Biochemist: An aromatic phenylalanine sits at our site on the target, a YdhG-like domain-containing protein from Gammaproteobacteria.

The target's sequence is: MAIEHSVIMSVLSSLECRTNFTIKKITEYMLPHLKEPVYLHGSASDCQLVIRPAYEVFLADLSGLEGVKHKHGYFHNNEMTRFPKRVQKSLNGIHYGLAFKFEDEAAVKRFIKRLIGIINGD

The starting 70-residue minibinder is: QPSAKDLELVRALREEGQLWERLLARKQGRPINVTEADARAYARRRLRETLGDAGADEDLAKAWDIVVQD

Predicted complex (target, then binder):
Amino acid sequence: MAIEHSVIMSVLSSLECRTNFTIKKITEYMLPHLKEPVYLHGSASDCQLVIRPAYEVFLADLSGLEGVKHKHGYFHNNEMTRFPKRVQKSLNGIHYGLAFKFEDEAAVKRFIKRLIGIINGD
Amino acid sequence: QPSAKDLELVRALREEGQLWERLLARKQGRPINVTEADARAYARRRLRETLGDAGADEDLAKAWDIVVQD
Repeated sequence: MAIEHSVIMSVLSSLECRTNFTIKKITEYMLPHLKEPVYLHGSASDCQLVIRPAYEVFLADLSGLEGVKHKHGYFHNNEMTRFPKRVQKSLNGIHYGLAFKFEDEAAVKRFIKRLIGIINGD
Repeated sequence: QPSAKDLELVRALREEGQLWERLLARKQGRPINVTEADARAYARRRLRETLGDAGADEDLAKAWDIVVQD
């Protein structure tokens, strides 16, 4: 399952997601017409989209989409600044979310459209 | 006295808990009626998962009360 970073970027752009920043391997995208970010993490063919932990409520729906796989557990990265920090004994806590990988372009589109529908109450 | 870090943590957990409860209501087909108690229950669960009994810290409880009053 080796979809390229540039393909995911192209899909997000075609769905009118806007970029705010790229720092290291993290790019923050804002969903169209929403104040909700998703993060693209990685490079080349080792990349994933990360969403808020609260969407765990719909994890089965999102993971059940054709070509979409949830990486078990949480993904941690301090550049995902709009996401909550995982409470830890360390003073710094680390931002975290649910990471998903995709088989192809169509899977990315299905995932993003479903996520927008969840946010909008569809 | 809760620190600025405690206030930031609690504020973030309250917001995430409010979102969690809205999403849960949508999935269950219930009207959305998120209370402070719902958000607090979420926050307490997350704190306990990571900090155990220390997640019931008196400073974090005071931080919650401060954040809710804002």

Structural biologist: All the structures and binding effects I describe are computed, not measured. Each trial mutates the best binder so far, the incumbent, and is compared with it.

Biochemist: Binder L23, in helix 1, rests against target A54, Y55, V57 and F58. True or false: L23P and the incumbent bind about equally?

Structural biologist: False; predicted binding is far worse. No reliable pose emerges, probably because proline disrupts the helix and removes leucine's hydrophobic contacts.

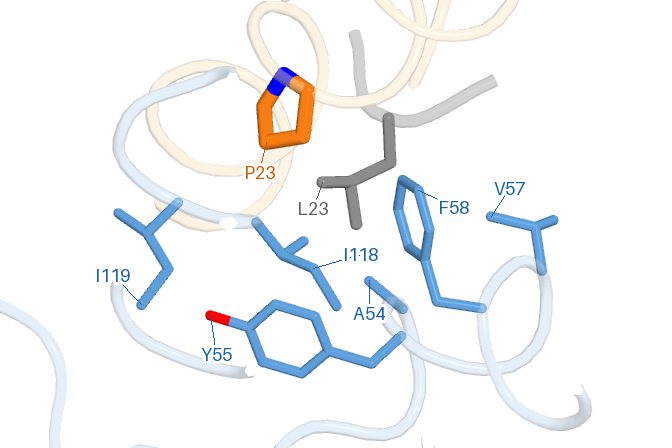
L23P near target A54, Y55, V57 and F58, with the old side chain gray, the new orange and target residues blue. Here and below, any dashes link polar atoms that lie close in one sampled model; only those that persist from model to model count as bonds in the text.

Biochemist: Binder R26 hydrogen-bonds to the target backbone at I118 and I119, while L47, in helix 2, grazes target V87. Would R26W+L47V tighten or loosen the grip?

Structural biologist: Loosen it, in the prediction, leaving the placement uncertain. Tryptophan may fail to reproduce arginine's hydrogen bonds, though either mutation could be responsible.

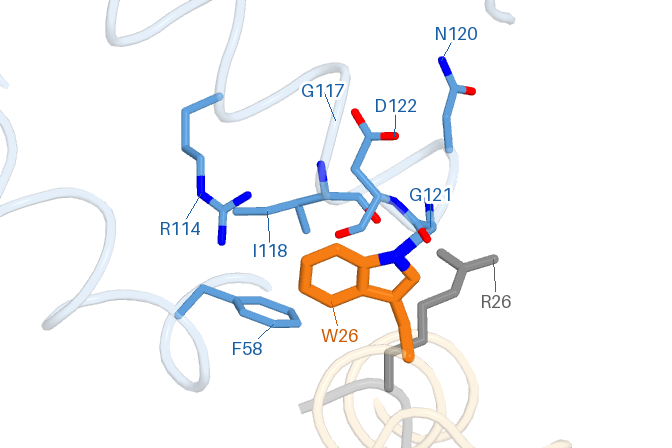
R26W near target F58, I118 and G121.

Biochemist: Binder R46 pairs with target E56 and hydrogen-bonds to Y74. I'm curious whether L23E+R46W, which also replaces the leucine on the hydrophobic patch, holds more firmly.

Structural biologist: No, far less firmly, as modelled, with no dependable pose. Burying a charge and losing a salt bridge could both hurt.

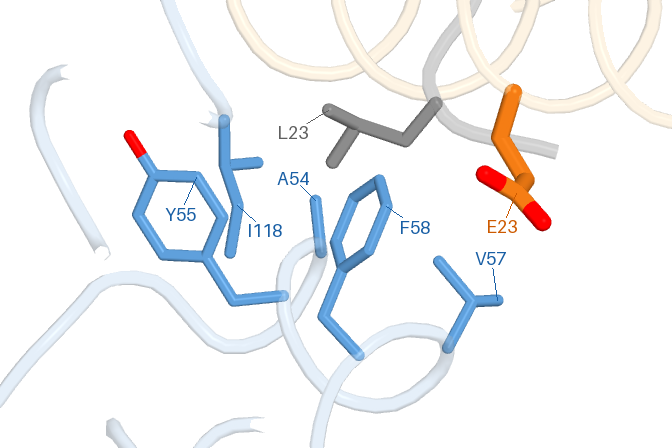
L23E near target A54, Y55, V57 and F58.

Biochemist: Binder L24 touches target V57, and binder L51 touches target V87 and K89. What's the verdict on L24E+L51Q?

Structural biologist: Unfavourable, with weaker predicted binding and no settled arrangement. Polar replacements probably suit these nonpolar contacts poorly.

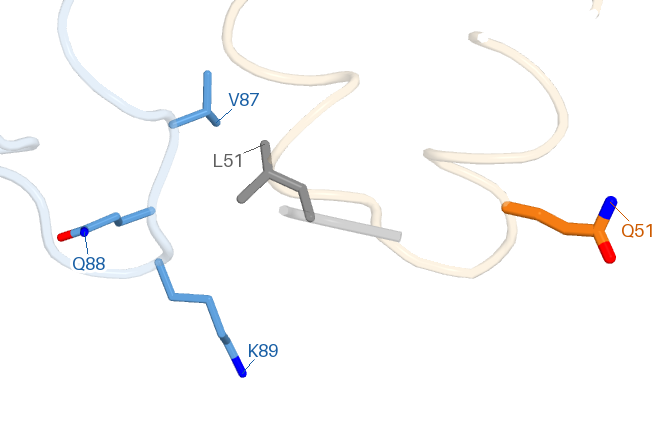
L51Q, overlaid on the earlier pose, near target V87, Q88 and K89.

Biochemist: Binder E16 forms a salt bridge with target R52 and hydrogen-bonds to A54's backbone. Does E16D+R26V, which also replaces the backbone-binding arginine, improve binding?

Structural biologist: No, predicted binding is much worse. The pose is uncertain, but both shorter side chains may fall short of their partners.

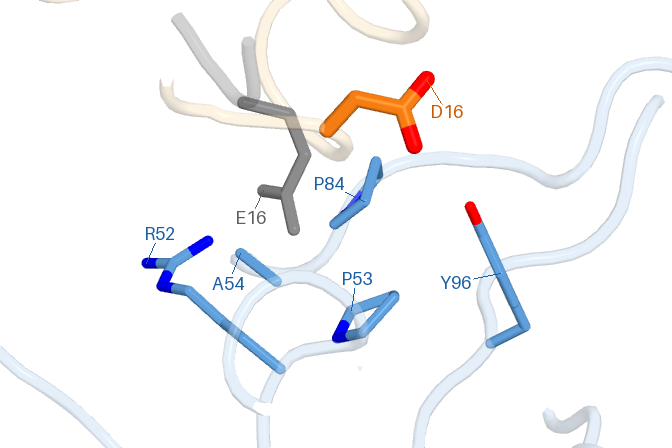
E16D, overlaid on the earlier pose, near target R52 and A54.

Biochemist: Binder L19 lies against target R52 and A54, and binder L24 against target V57. Is binding enhanced by L19Y+L24F?

Structural biologist: No, greatly diminished in the prediction. Without a trustworthy pose, I can only suspect that the rings crowd the interface.

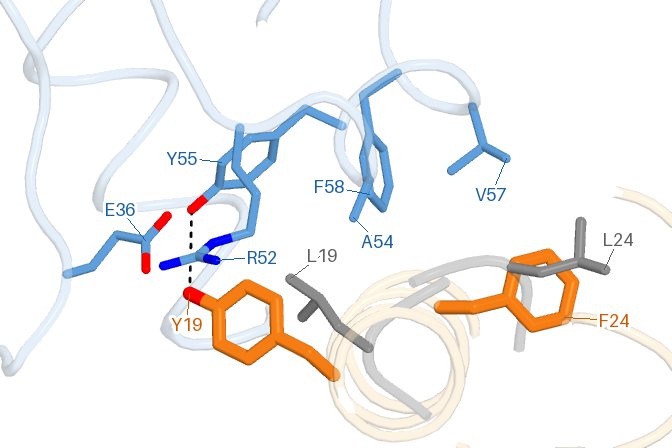
L19Y+L24F near target R52, A54 and V57.

Biochemist: Like its neighbour R26, binder K27 hydrogen-bonds to target backbone, at V57, and it also touches F58. True or false: R26L+K27M and the incumbent bind about equally?

Structural biologist: False; computed binding is far weaker, with no clear placement. Neither new side chain can donate those hydrogen bonds, a plausible cause.

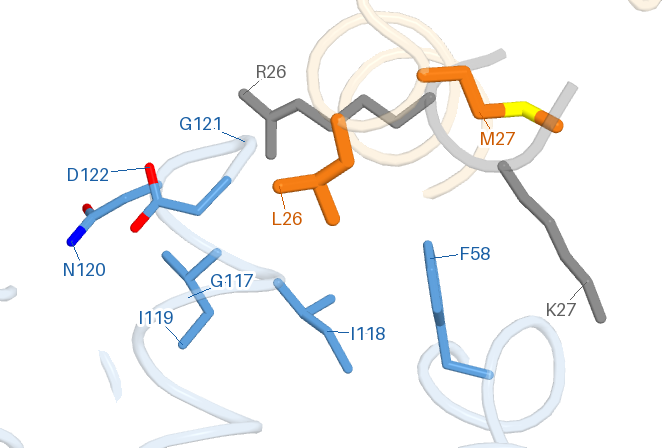
R26L+K27M, overlaid on the earlier pose, near target F58, I118 and I119.

Biochemist: Early in helix 1, binder K5 brushes target L91 and N92, and binder L9 touches target V87. Would K5R+L9D tighten or loosen the grip?

Structural biologist: Tighten it, by prediction, so this becomes the incumbent. Binder D9 forms a salt bridge with target K85, perhaps outweighing the like charge R5 brings near that lysine. Neither mutation is assessed alone.

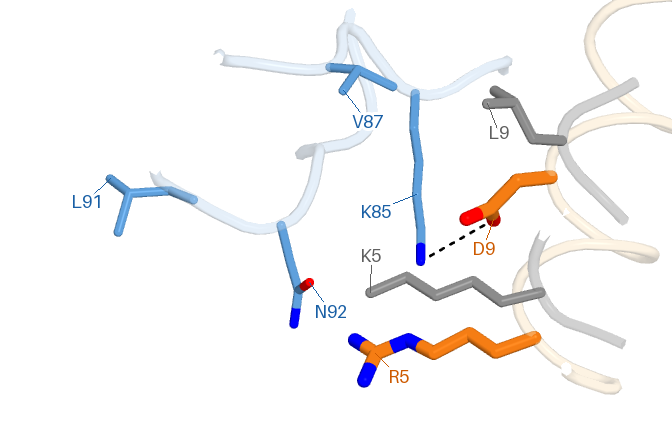
K5R+L9D near target K85, V87, L91 and N92.

Biochemist: Binder E16 and R46 pair with target R52 and E56, respectively. I'd like to know whether E16W+R46L holds more firmly.

Structural biologist: No, the expected hold is far weaker, and no convincing pose appears. Losing both salt bridges is a likely reason.

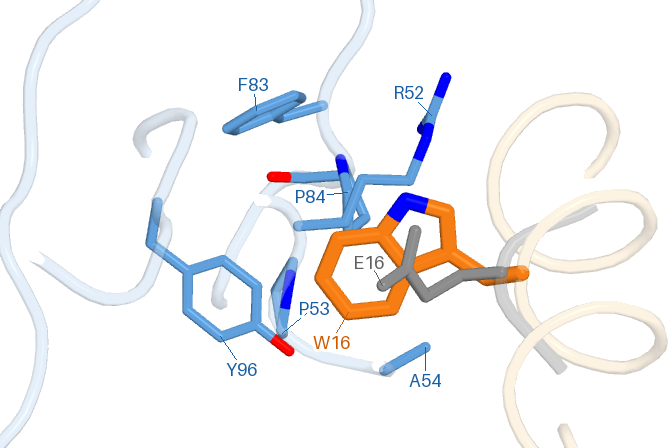
E16W, overlaid on the earlier pose, near target R52, A54 and P84.

Biochemist: Binder D59, in helix 3, has no consistent target contact. What's the verdict on D59L?

Structural biologist: Favourable: predicted binding improves greatly, and the mutation is kept. Binder L59 only grazes target V87, while binder L19 gains contact with target R52. These small changes don't explain so large a gain.

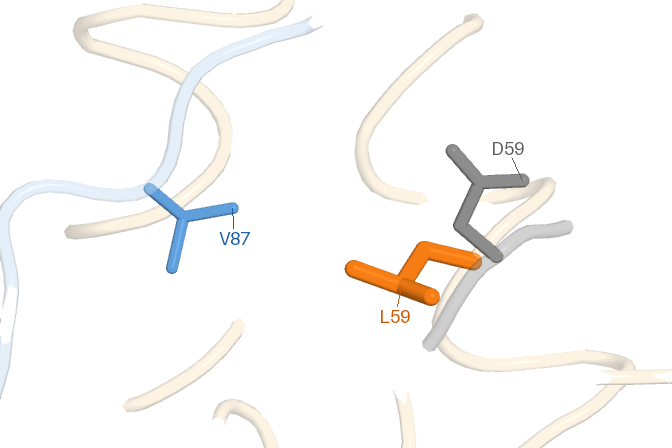
D59L near target V87.

Biochemist: Binder E16 still pairs with target R52, and binder L51 now touches target Q88 and K89. Does E16R+L51F improve binding?

Structural biologist: No, modelled binding is far worse. Binder R16 switches to target E56, Y74 and Y96, while binder F51 meets target V87 and K89. The new contacts apparently cannot replace the bonds to target R52 and A54, though the phenylalanine may contribute to the loss.

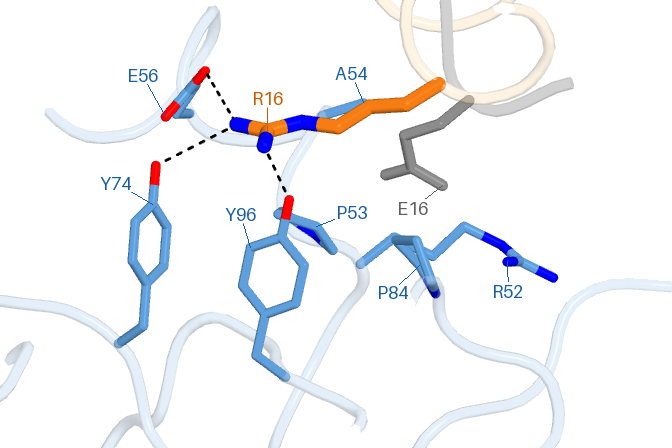
E16R near target R52, E56, Y74 and Y96.

Biochemist: Binder W20 covers target A54 and V57. Binder R46 bonds to target E56 and Y74 but sits near positively charged R86. Is binding enhanced by W20Y+R46E?

Structural biologist: Yes, enhanced in the prediction, and both carry forward. Binder Y20 keeps tryptophan's contacts and adds target E56. Binder E46 pairs with target R86 and hydrogen-bonds to Y96. It lies near target E56 too, but binder R45 now pairs with that glutamate, possibly easing the repulsion. Either mutation could drive the gain.

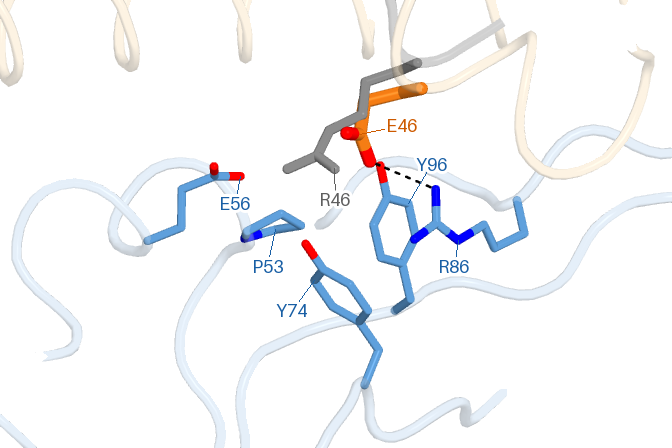
R46E near target E56, R86 and Y96.

Biochemist: Binder L23 and K27 both touch target V57 and F58. True or false: L23M+K27F and the incumbent bind about equally?

Structural biologist: False; the variant is predicted to bind worse. Those contacts persist, but binder M23 loses target A54, and binder F27 lacks the hydrogen bond to target V57. Either loss might matter.

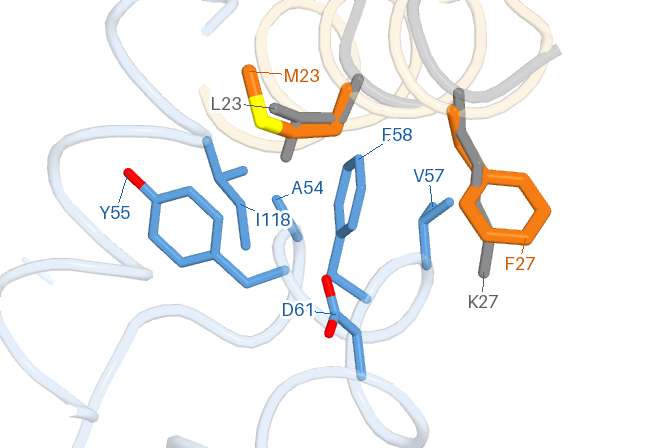
L23M+K27F near target A54, V57 and F58.

Biochemist: Binder L51 lies along the target loop at V87, Q88 and K89. Would L51W tighten or loosen the grip?

Structural biologist: Loosen it, as computed. The tryptophan only skims target V87, and binder D9 loses its salt bridge with target K85. The ring seems too bulky to settle there.

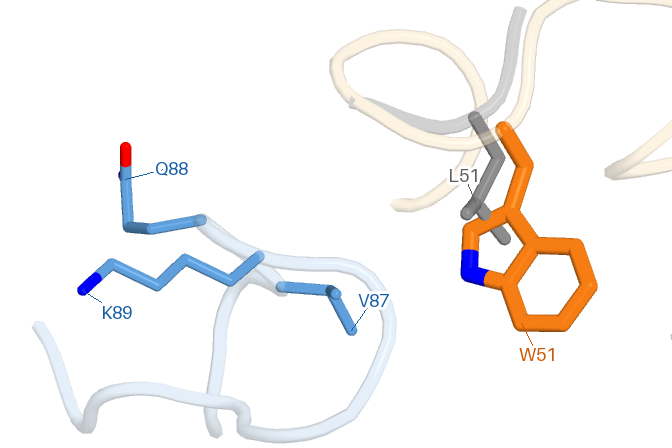
L51W near target V87, Q88 and K89.

Biochemist: Binder R5 touches target N92, and binder E16 bonds to target R52 and A54. I'm curious whether R5I+E16D holds more firmly.

Structural biologist: No, far less firmly, by prediction. Binder I5 has no stable contact; D16 keeps the bond to target A54 but loses the R52 salt bridge. Aspartate is probably too short, consistent with E16D+R26V, although neither trial isolates it.

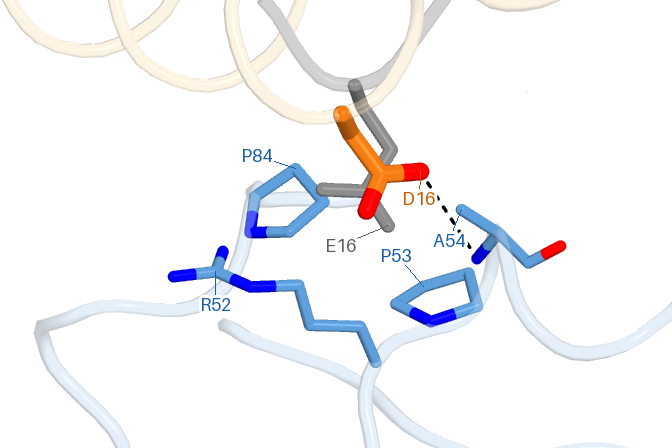
E16D near target R52, A54 and P84.

Biochemist: Binder L23 still spans target A54, Y55, V57 and F58. What's the verdict on L23Y?

Structural biologist: Unfavourable, with much weaker predicted binding. Tyrosine touches target F58 and I118 but leaves the rest of the patch, suggesting it cannot fit where leucine does.

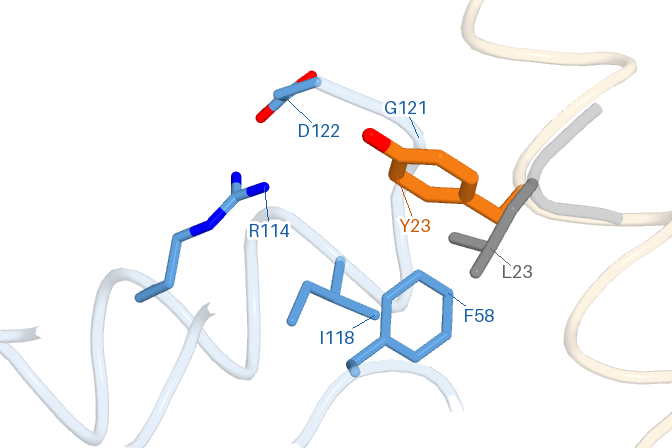
L23Y, with the old binder overlaid on the new pose, near target F58 and I118.

Biochemist: Which design comes out best overall?

Structural biologist: The one carrying K5R+L9D+W20Y+R46E+D59L. It is predicted to bind far better than the start, with a confidently modelled interface.

Its sequence is: QPSARDLEDVRALREEGQLYERLLARKQGRPINVTEADARAYARRELRETLGDAGADELLAKAWDIVVQD

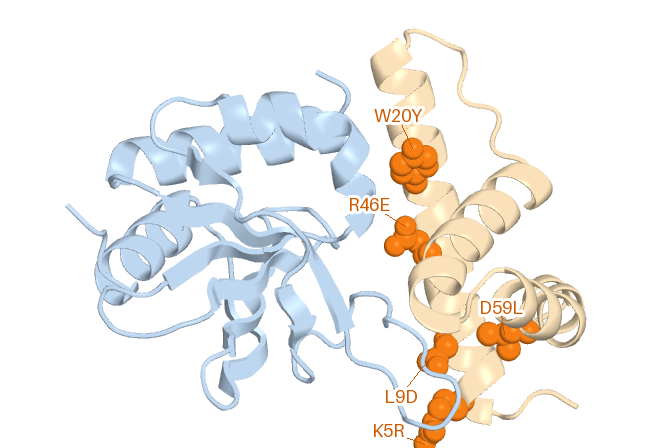
The final complex, with the target pale blue, the binder pale orange and side chains that differ from the start as orange spheres.

Biochemist: So what does this target want from a binder?

Structural biologist: Along binder helix 1, the predictions favor leucine at 23 for the hydrophobic patch around target F58, flanked by leucines at 19 and 24 and tyrosine at 20. They favor glutamate at 16, long enough to reach target R52, and arginine at 26 and lysine at 27 to hydrogen-bond with target backbone.

The target's basic loop appears to suit acidic partners: binder D9 for target K85, and binder E46 for target R86, with binder R45 meeting target E56. Leucine is favored at binder 51, along that loop, and at 59, despite little direct contact.

Many of these preferences rest on paired mutations, so the evidence is cleanest at binder positions 23, 51 and 59. The predictions argue against proline at 23, large aromatic rings at 23 or 51, shortening or reversing the charged side chain at 16, and trading the hydrogen-bond donors at 26 and 27 for hydrophobic residues.